Biochemist: How does a binder grip a row of strands where acidic and basic side chains lie close together, with little exposed grease? That is the problem posed by this site on polyhydroxyalkanoic acid synthase from Alphaproteobacteria.

The target sequence, possibly a single domain, is: MAETIKVDIPHKLGRPGARQRIDEGFAKLRQDMLGGMVKFEDTWTGDHLDFRARVMGQTVTGRLDILEEHVHVEVDLPMFLASIAEKLKGRLRKEGQVLLEKK

The starting binder, a nanobody, is: QVQLVESGGGLVQAEGSLRLSCLVSGDFASALNMGWYRQAPGKQREFVARISWDGSTFYADSVRGRFTISKDNSKKTLYLQMGSLQPEDTAVYYCRLIGDGTYWGQGTQVTVSS

Predicted structure:
Amino acid sequence: MAETIKVDIPHKLGRPGARQRIDEGFAKLRQDMLGGMVKFEDTWTGDHLDFRARVMGQTVTGRLDILEEHVHVEVDLPMFLASIAEKLKGRLRKEGQVLLEKK
Amino acid sequence: QVQLVESGGGLVQAEGSLRLSCLVSGDFASALNMGWYRQAPGKQREFVARISWDGSTFYADSVRGRFTISKDNSKKTLYLQMGSLQPEDTAVYYCRLIGDGTYWGQGTQVTVSS
Repeated sequence: MAETIKVDIPHKLGRPGARQRIDEGFAKLRQDMLGGMVKFEDTWTGDHLDFRARVMGQTVTGRLDILEEHVHVEVDLPMFLASIAEKLKGRLRKEGQVLLEKK
Repeated sequence: QVQLVESGGGLVQAEGSLRLSCLVSGDFASALNMGWYRQAPGKQREFVARISWDGSTFYADSVRGRFTISKDNSKKTLYLQMGSLQPEDTAVYYCRLIGDGTYWGQGTQVTVSS
């Protein structure tokens, strides 16, 4: 394991609302990954999510916590992704903001 | 194969303290994340705290400021220092390790009396 990126994403949805948006996002992510080399697994424990994805034959693990006004995300990057960690962190923050914004 | 054994639970008065331990047998060094979870009777299991391989920590809001997670790599042991305990902290506490696989301990009972 080469690096863990960490992102906090503000929201005003309340915990149940944020949970629903995250479930919808992960459902779309699983549906859109048709290439055969990506598989996504997730397990909720209350407002805490543990996830595991296989991307291009590599395993990526992470966790997500829903807080009252933030969602905290951590993703463990394998070595082949470590050099682009800051770009991935920025993209995760941006995509998360879109997912969690009110209409 | 990794096995986790929790200890240190028991009965304590409100405002009291306890320290939970989780001894890891097997591969401790490759652990990416370790944490504590708890389950009160009739409720779903909930996240309490975690410590990552880089030493960073994260706490559930309900315990932030009262509980401290730590580990001792030489003893292959994860700790949860619980302070300012309240009756709502009563639960079975479970240790978890994420490394090559995901592992759970059997749990240790913590009971906080008023």

Structural biologist: It has to match a patchwork of charges and polar groups, since burying one without a partner is costly. All the structures and binding effects here are computed, not measured, and may be mistaken. Numbering runs sequentially along each chain rather than following an antibody scheme.

Biochemist: Take S52Y with D54I, both in CDR2. Does the pair hurt or help binding?

Structural biologist: It is predicted to hurt badly, leaving no reliable pose. The binder's Ser52 only grazes the target's Arg63 and Glu74, while its Asp54 forms a salt bridge with the target's Lys6. Isoleucine cannot pair with that charge and tyrosine may be too bulky, but this mutant cannot separate the two effects. The starting sequence remains the working design.

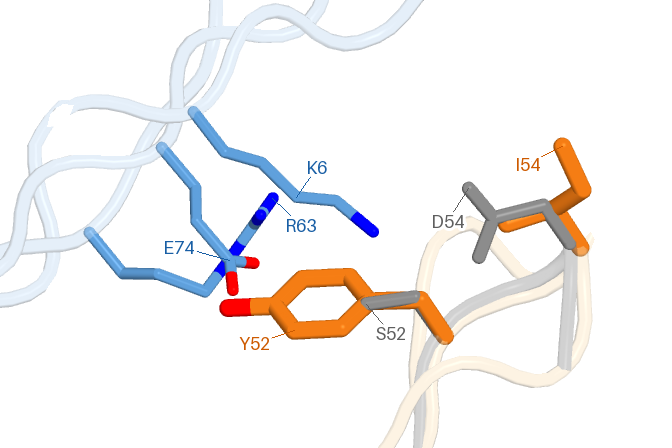
S52Y and D54I laid onto the earlier pose near target Lys6, Arg63 and Glu74, with old side chains gray, new ones orange and target residues blue. The close-ups each come from a single predicted structure, whose polar contacts are dashed; only those that persist from model to model count as bonds in the text.

Biochemist: Is T102S, in CDR3, likely to be harmful?

Structural biologist: No, likely neutral. Threonine and serine both just brush the target's Arg52, so the missing methyl group appears to matter little. The working design keeps threonine.

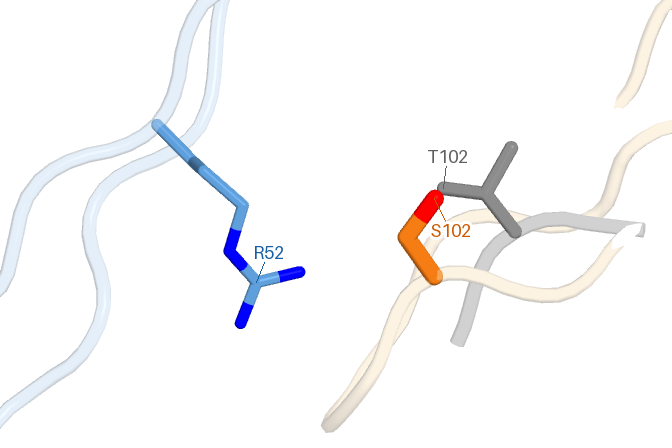
T102S beside target Arg52.

Biochemist: How do L32F in CDR1 and D54K in CDR2 affect the bound state?

Structural biologist: The modelled complex is severely destabilised, with no trustworthy pose. The binder's Leu32 makes only glancing contact with the target's Thr61 and Asp76, and phenylalanine adds bulk there. Lysine at 54 would confront the target's Lys6 with a like charge instead of a salt-bridge partner. Either could contribute, and neither is kept.

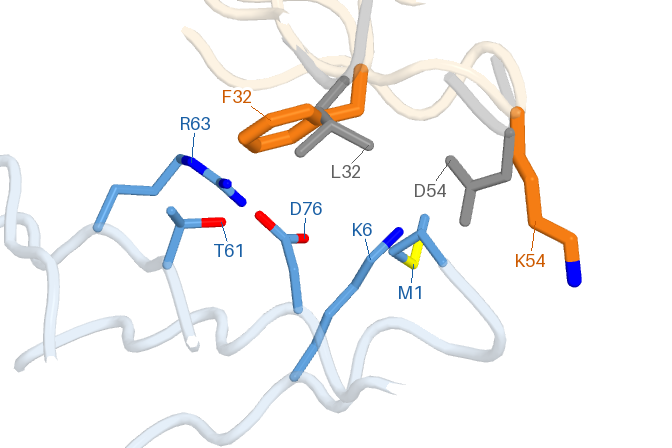
L32F and D54K laid onto the earlier pose near target Lys6, Thr61 and Asp76.

Biochemist: Does the L32S mutant retain less affinity than the working design?

Structural biologist: No, it is predicted to hold more. Serine makes no steady contact itself, but other binder residues shift. Asn33 gives up its packing against the target's Arg63, and both Asn33 and Trp53 now hydrogen-bond to the target's Asp76. The binder's Ile98 also settles against the target's Asp50. Removing leucine may let the loops sit better on this polar surface. This becomes the working design.

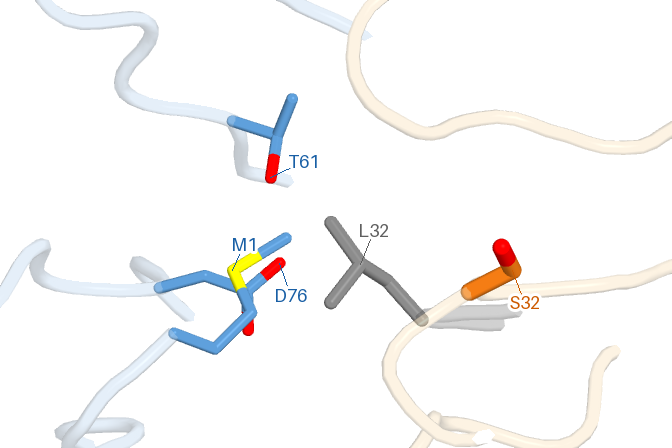
L32S near target Met1, Thr61 and Asp76.

Biochemist: Next door in CDR1, does N33R help or hurt?

Structural biologist: It hurts greatly in the prediction, and no dependable pose emerges. The binder's Asn33 hydrogen-bonds to the target's Asp76, and arginine might seem a natural partner for that acid. But it is much longer, and the target's Arg63 is close, so crowding or repulsion may outweigh any attraction. Asparagine stays.

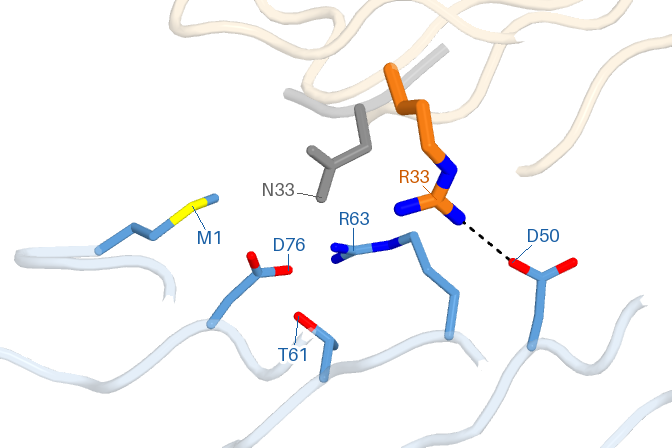
N33R among target Asp50, Thr61, Arg63 and Asp76.

Biochemist: Is I98T, in CDR3, likely to harm binding?

Structural biologist: Yes, likely harmful. The binder's Ile98 rests against the target's Asp50, whereas the smaller, more polar threonine finds no lasting contact. The hydrogen bonds from the binder's Asn33 and Trp53 to the target's Asp76 also vanish, suggesting that isoleucine helps seat the other loops. It stays.

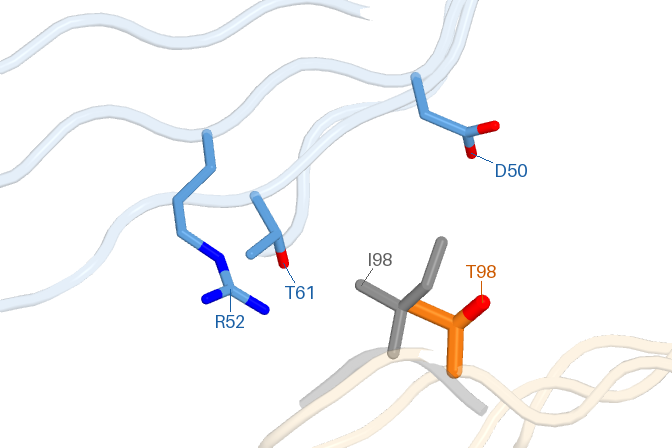
I98T near target Asp50, Arg52 and Thr61.

Biochemist: What do R50P and F58Y, both in CDR2, do to the bound state?

Structural biologist: They are predicted to destabilise it sharply, leaving its geometry uncertain. The binder's Arg50 forms salt bridges with the target's Asp65 and Glu74 and lies against its Arg63, despite the like charge. The binder's Phe58 covers the target's Asp65, Leu67 and His72. Proline removes the charge and may distort the backbone, while tyrosine adds a hydroxyl. This mutant alone cannot apportion the loss, and it is dropped.

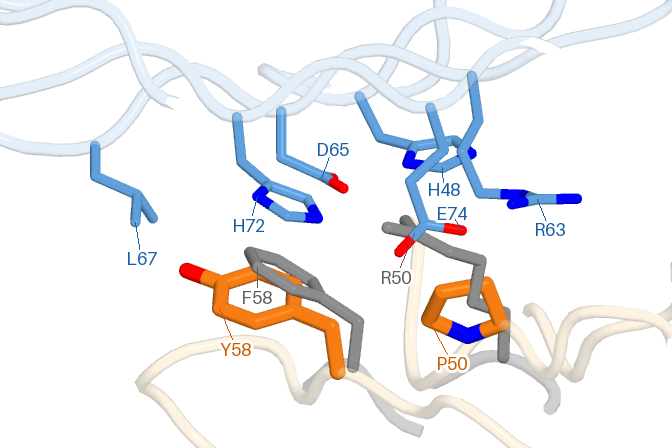
R50P and F58Y near target Arg63, Asp65, Leu67, His72 and Glu74.

Biochemist: Does a mutant with F58S and T102V retain less affinity?

Structural biologist: Yes, far less is expected, and it has no convincing pose. Serine removes the ring that lies over the target's Asp65, Leu67 and His72. Valine replaces a threonine that scarcely reaches the target's Arg52. The ring has more contact to lose, but the changes come together, so the cause stays open. Neither is carried forward.

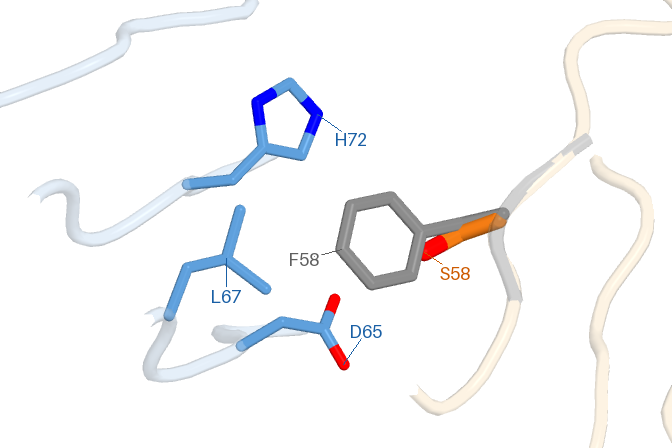
F58S laid onto the earlier pose near target Asp65, Leu67 and His72.

Biochemist: Does G101F, in CDR3, hurt or help?

Structural biologist: Neither, by the prediction. Phenylalanine, like glycine, only skims the target's Arg52. That arginine gains a hydrogen bond to the binder's Thr102 and loses one to the backbone of the binder's Asp100, which may be an even trade. The working design keeps glycine.

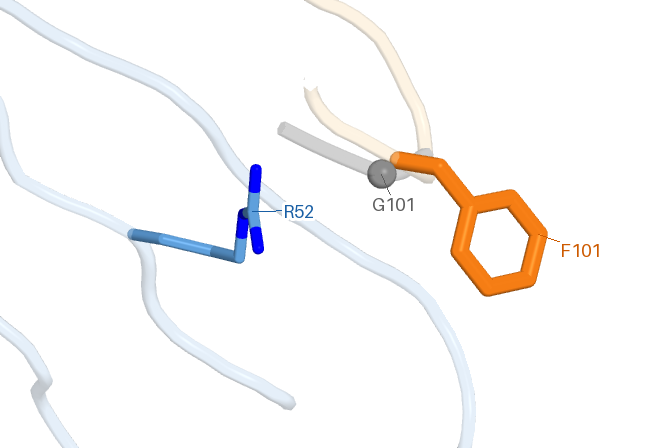
G101F beside target Arg52.

Biochemist: Is R50K likely to be harmful?

Structural biologist: Yes, likely very harmful, with no reliable pose. Lysine preserves the positive charge, so charge alone seems insufficient. Arginine's broad, flat guanidinium group can span the target's Asp65 and Glu74 while lying against its Arg63, which lysine's compact amine probably cannot reproduce. Arginine stays.

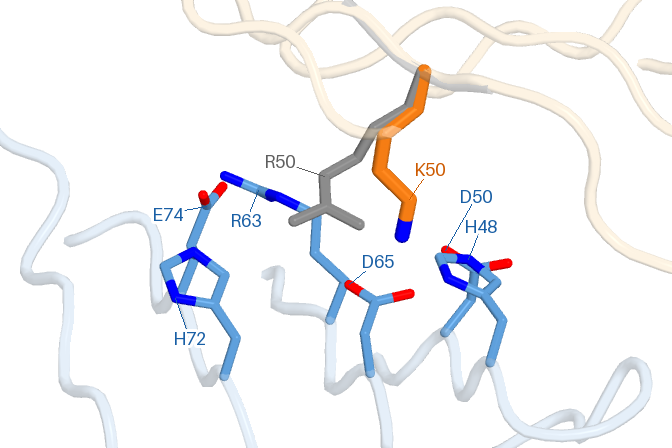
R50K laid onto the earlier pose near target Arg63, Asp65 and Glu74.

Biochemist: How would you characterise the effect of D54S on the bound state?

Structural biologist: The computed complex is strongly destabilised and its pose becomes uncertain. Serine is small and polar, but cannot form aspartate's salt bridge with the target's Lys6. This single change points to a need for the negative charge, which fits both earlier mutants that replaced it. Aspartate stays.

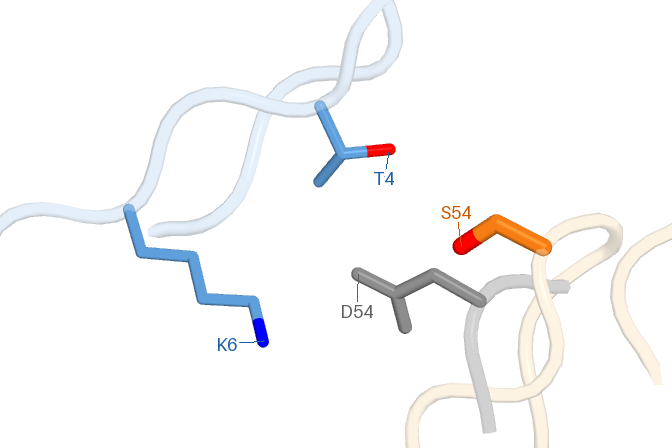
D54S near target Thr4 and Lys6.

Biochemist: Does the F58T mutant retain less affinity?

Structural biologist: Yes, much less is predicted, with no credible pose. Threonine is short and branched, and probably cannot cover the target's Asp65, Leu67 and His72 as the flat ring does. That would also fit the mutant carrying serine here. Phenylalanine stays.

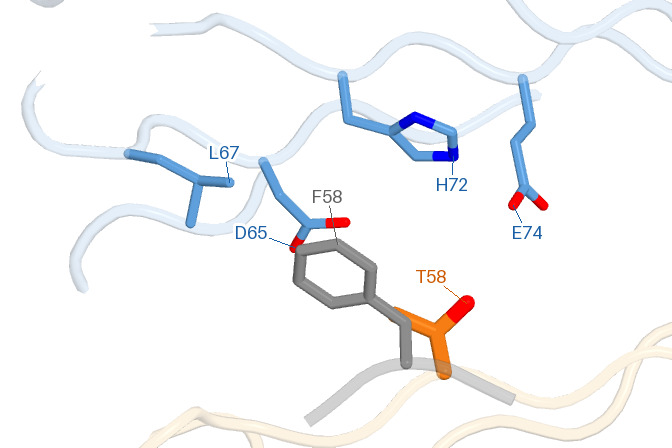
F58T near target Asp65, Leu67 and His72.

Biochemist: Does N33V hurt or help binding?

Structural biologist: It is predicted to help. Valine gives up asparagine's hydrogen bond to the target's Asp76 and packs against the target's Arg63 instead. The binder's Trp53 loses its bond to Asp76 too, but its Ser32 now leans on the target's Met1 and hydrogen-bonds to the target's Thr61. A compact side chain apparently suits this spot, where arginine does not, and the fit of CDR1 may count for more than bonding to Asp76. This is the new working design.

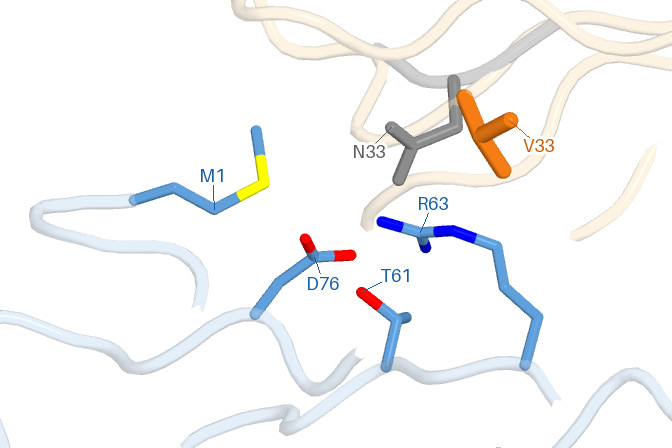
N33V near target Met1, Thr61, Arg63 and Asp76.

Biochemist: Is R96L, in CDR3, likely to be harmful?

Structural biologist: No, likely neutral. The binder's Arg96 forms a salt bridge with the target's Asp50, which leucine hardly reaches. The contacts do not explain why that loss costs so little, though a salt bridge can barely repay the price of shedding water. The working design keeps arginine.

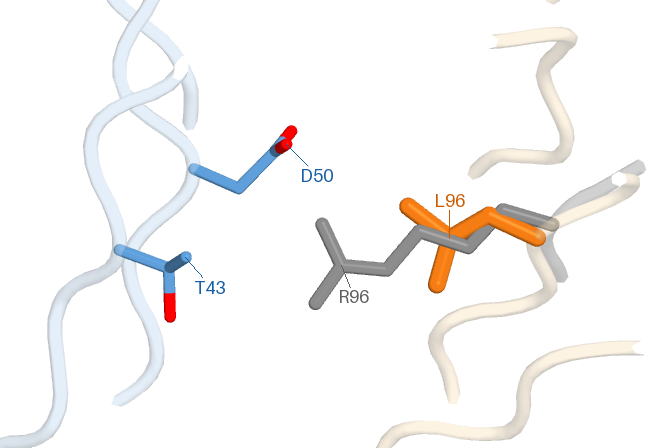
R96L near target Thr43 and Asp50.

Biochemist: What does R50S do to the bound state?

Structural biologist: It is predicted to destabilise it greatly, and no firm pose results. Serine has neither the charge nor the reach to bridge the target's Asp65 and Glu74, and probably leaves a gap beside its Arg63. The change is set aside.

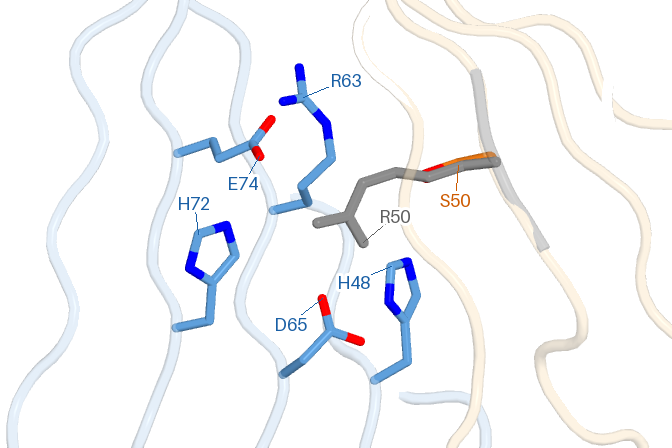
R50S near target Arg63, Asp65 and Glu74.

Biochemist: Does R50P on its own retain less affinity?

Structural biologist: Yes, far less is expected, again without a dependable pose. Proline cannot pair with the target's Asp65 and Glu74. Backbone strain may add to that, but lysine and serine fare poorly too, so losing the guanidinium group is the simplest shared explanation. Arginine stays.

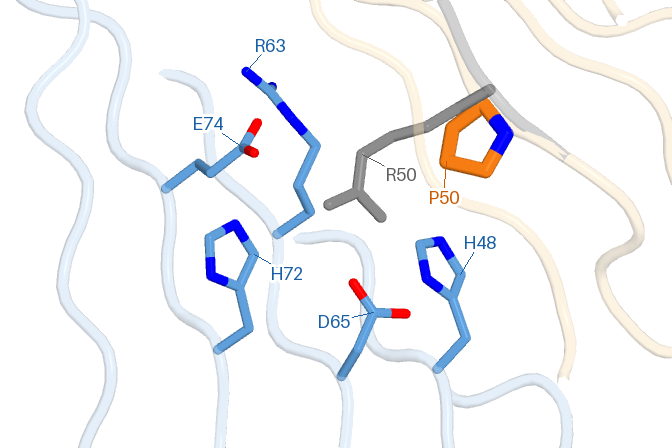
R50P laid onto the earlier pose near target Arg63, Asp65 and Glu74.

Biochemist: And does F58Y on its own hurt or help?

Structural biologist: Neither, as modelled. Tyrosine still lies on the target's Asp65 and His72, though it no longer packs against its Leu67. The aromatic ring seems to be what matters, and the earlier loss with R50P and F58Y together probably comes from the proline. The working design keeps phenylalanine.

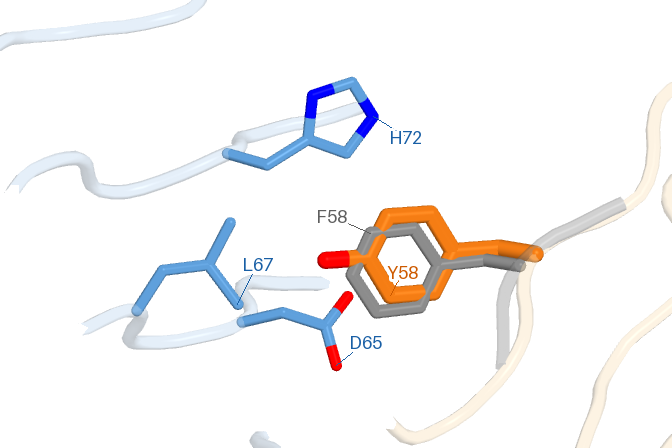
F58Y near target Asp65, Leu67 and His72.

Biochemist: Are S52K and I98L together likely to be harmful?

Structural biologist: Yes, likely severely so, with no trustworthy pose. In the working design, the binder's Ser52 hydrogen-bonds to the target's Arg63, and lysine would put a long, positive side chain beside that arginine. The binder's Ile98 packs against the target's Asp50 and Arg52, where leucine's different branching may fit less well. Either could be responsible, and both are dropped.

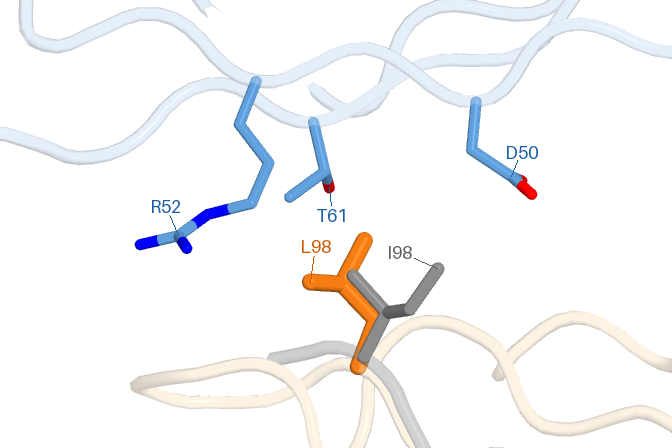
I98L laid onto the earlier pose near target Asp50, Arg52 and Thr61.

Biochemist: How do S32T and T102S together affect the bound state?

Structural biologist: It is predicted to be stabilised. The binder's Thr32 keeps serine's contact with the target's Met1 and its hydrogen bond to the target's Thr61, while its other packing shifts from Thr61 to the target's Asp76. The binder's Ser102 just brushes the target's Arg52, as threonine does. T102S alone is neutral in the starting design, which hints that the extra methyl at 32 matters, but no mutant isolates S32T. Both changes are carried forward.

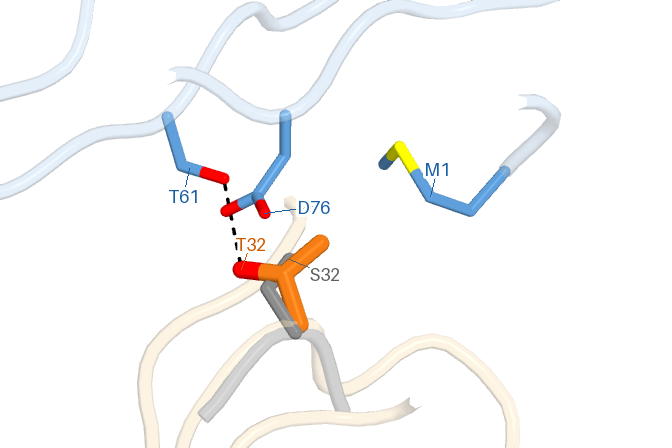
S32T near target Met1, Thr61 and Asp76.

Biochemist: Which design comes out best overall?

Structural biologist: That last mutant, which differs from the start by L32T, N33V and T102S. It is predicted to bind far better than the starting nanobody, although its modelled interface is only moderately certain.

Its sequence is: QVQLVESGGGLVQAEGSLRLSCLVSGDFASATVMGWYRQAPGKQREFVARISWDGSTFYADSVRGRFTISKDNSKKTLYLQMGSLQPEDTAVYYCRLIGDGSYWGQGTQVTVSS

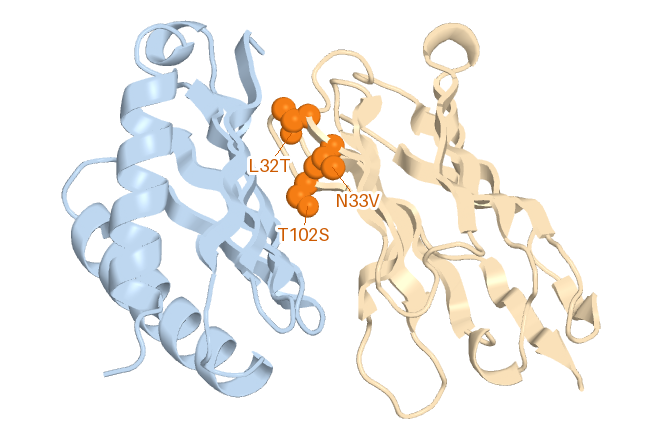
The whole final complex, with the target pale blue, the binder pale orange and the side chains that differ from the start as orange spheres.

Biochemist: So what does this target want from a binder?

Structural biologist: The predictions favor an interface anchored by CDR2: arginine at 50 for the target's Asp65 and Glu74, aspartate at 54 for its Lys6, and an aromatic ring at 58 over its Asp65. In CDR1 they favor a small hydroxyl-bearing residue at 32, near the target's Thr61, and a compact valine at 33 against its Arg63. In CDR3, isoleucine is preferred to threonine at 98, while 96, 101 and 102 tolerate the single changes tried.

Other contacts are modelled but never varied. The binder's Trp53 lies along the target's N-terminus, and its framework residues Tyr37, Arg45 and Phe47 cover the patch around the target's Thr45 and His48. Its Ser56 and Asp61 meet the target's Lys6 and Arg15, respectively.

On the binder, the predictions argue against replacing Arg50, even with lysine, removing the charge at 54, shrinking the ring at 58 or putting arginine at 33. Large residues at 52 are also suspect, though they appear only alongside other changes.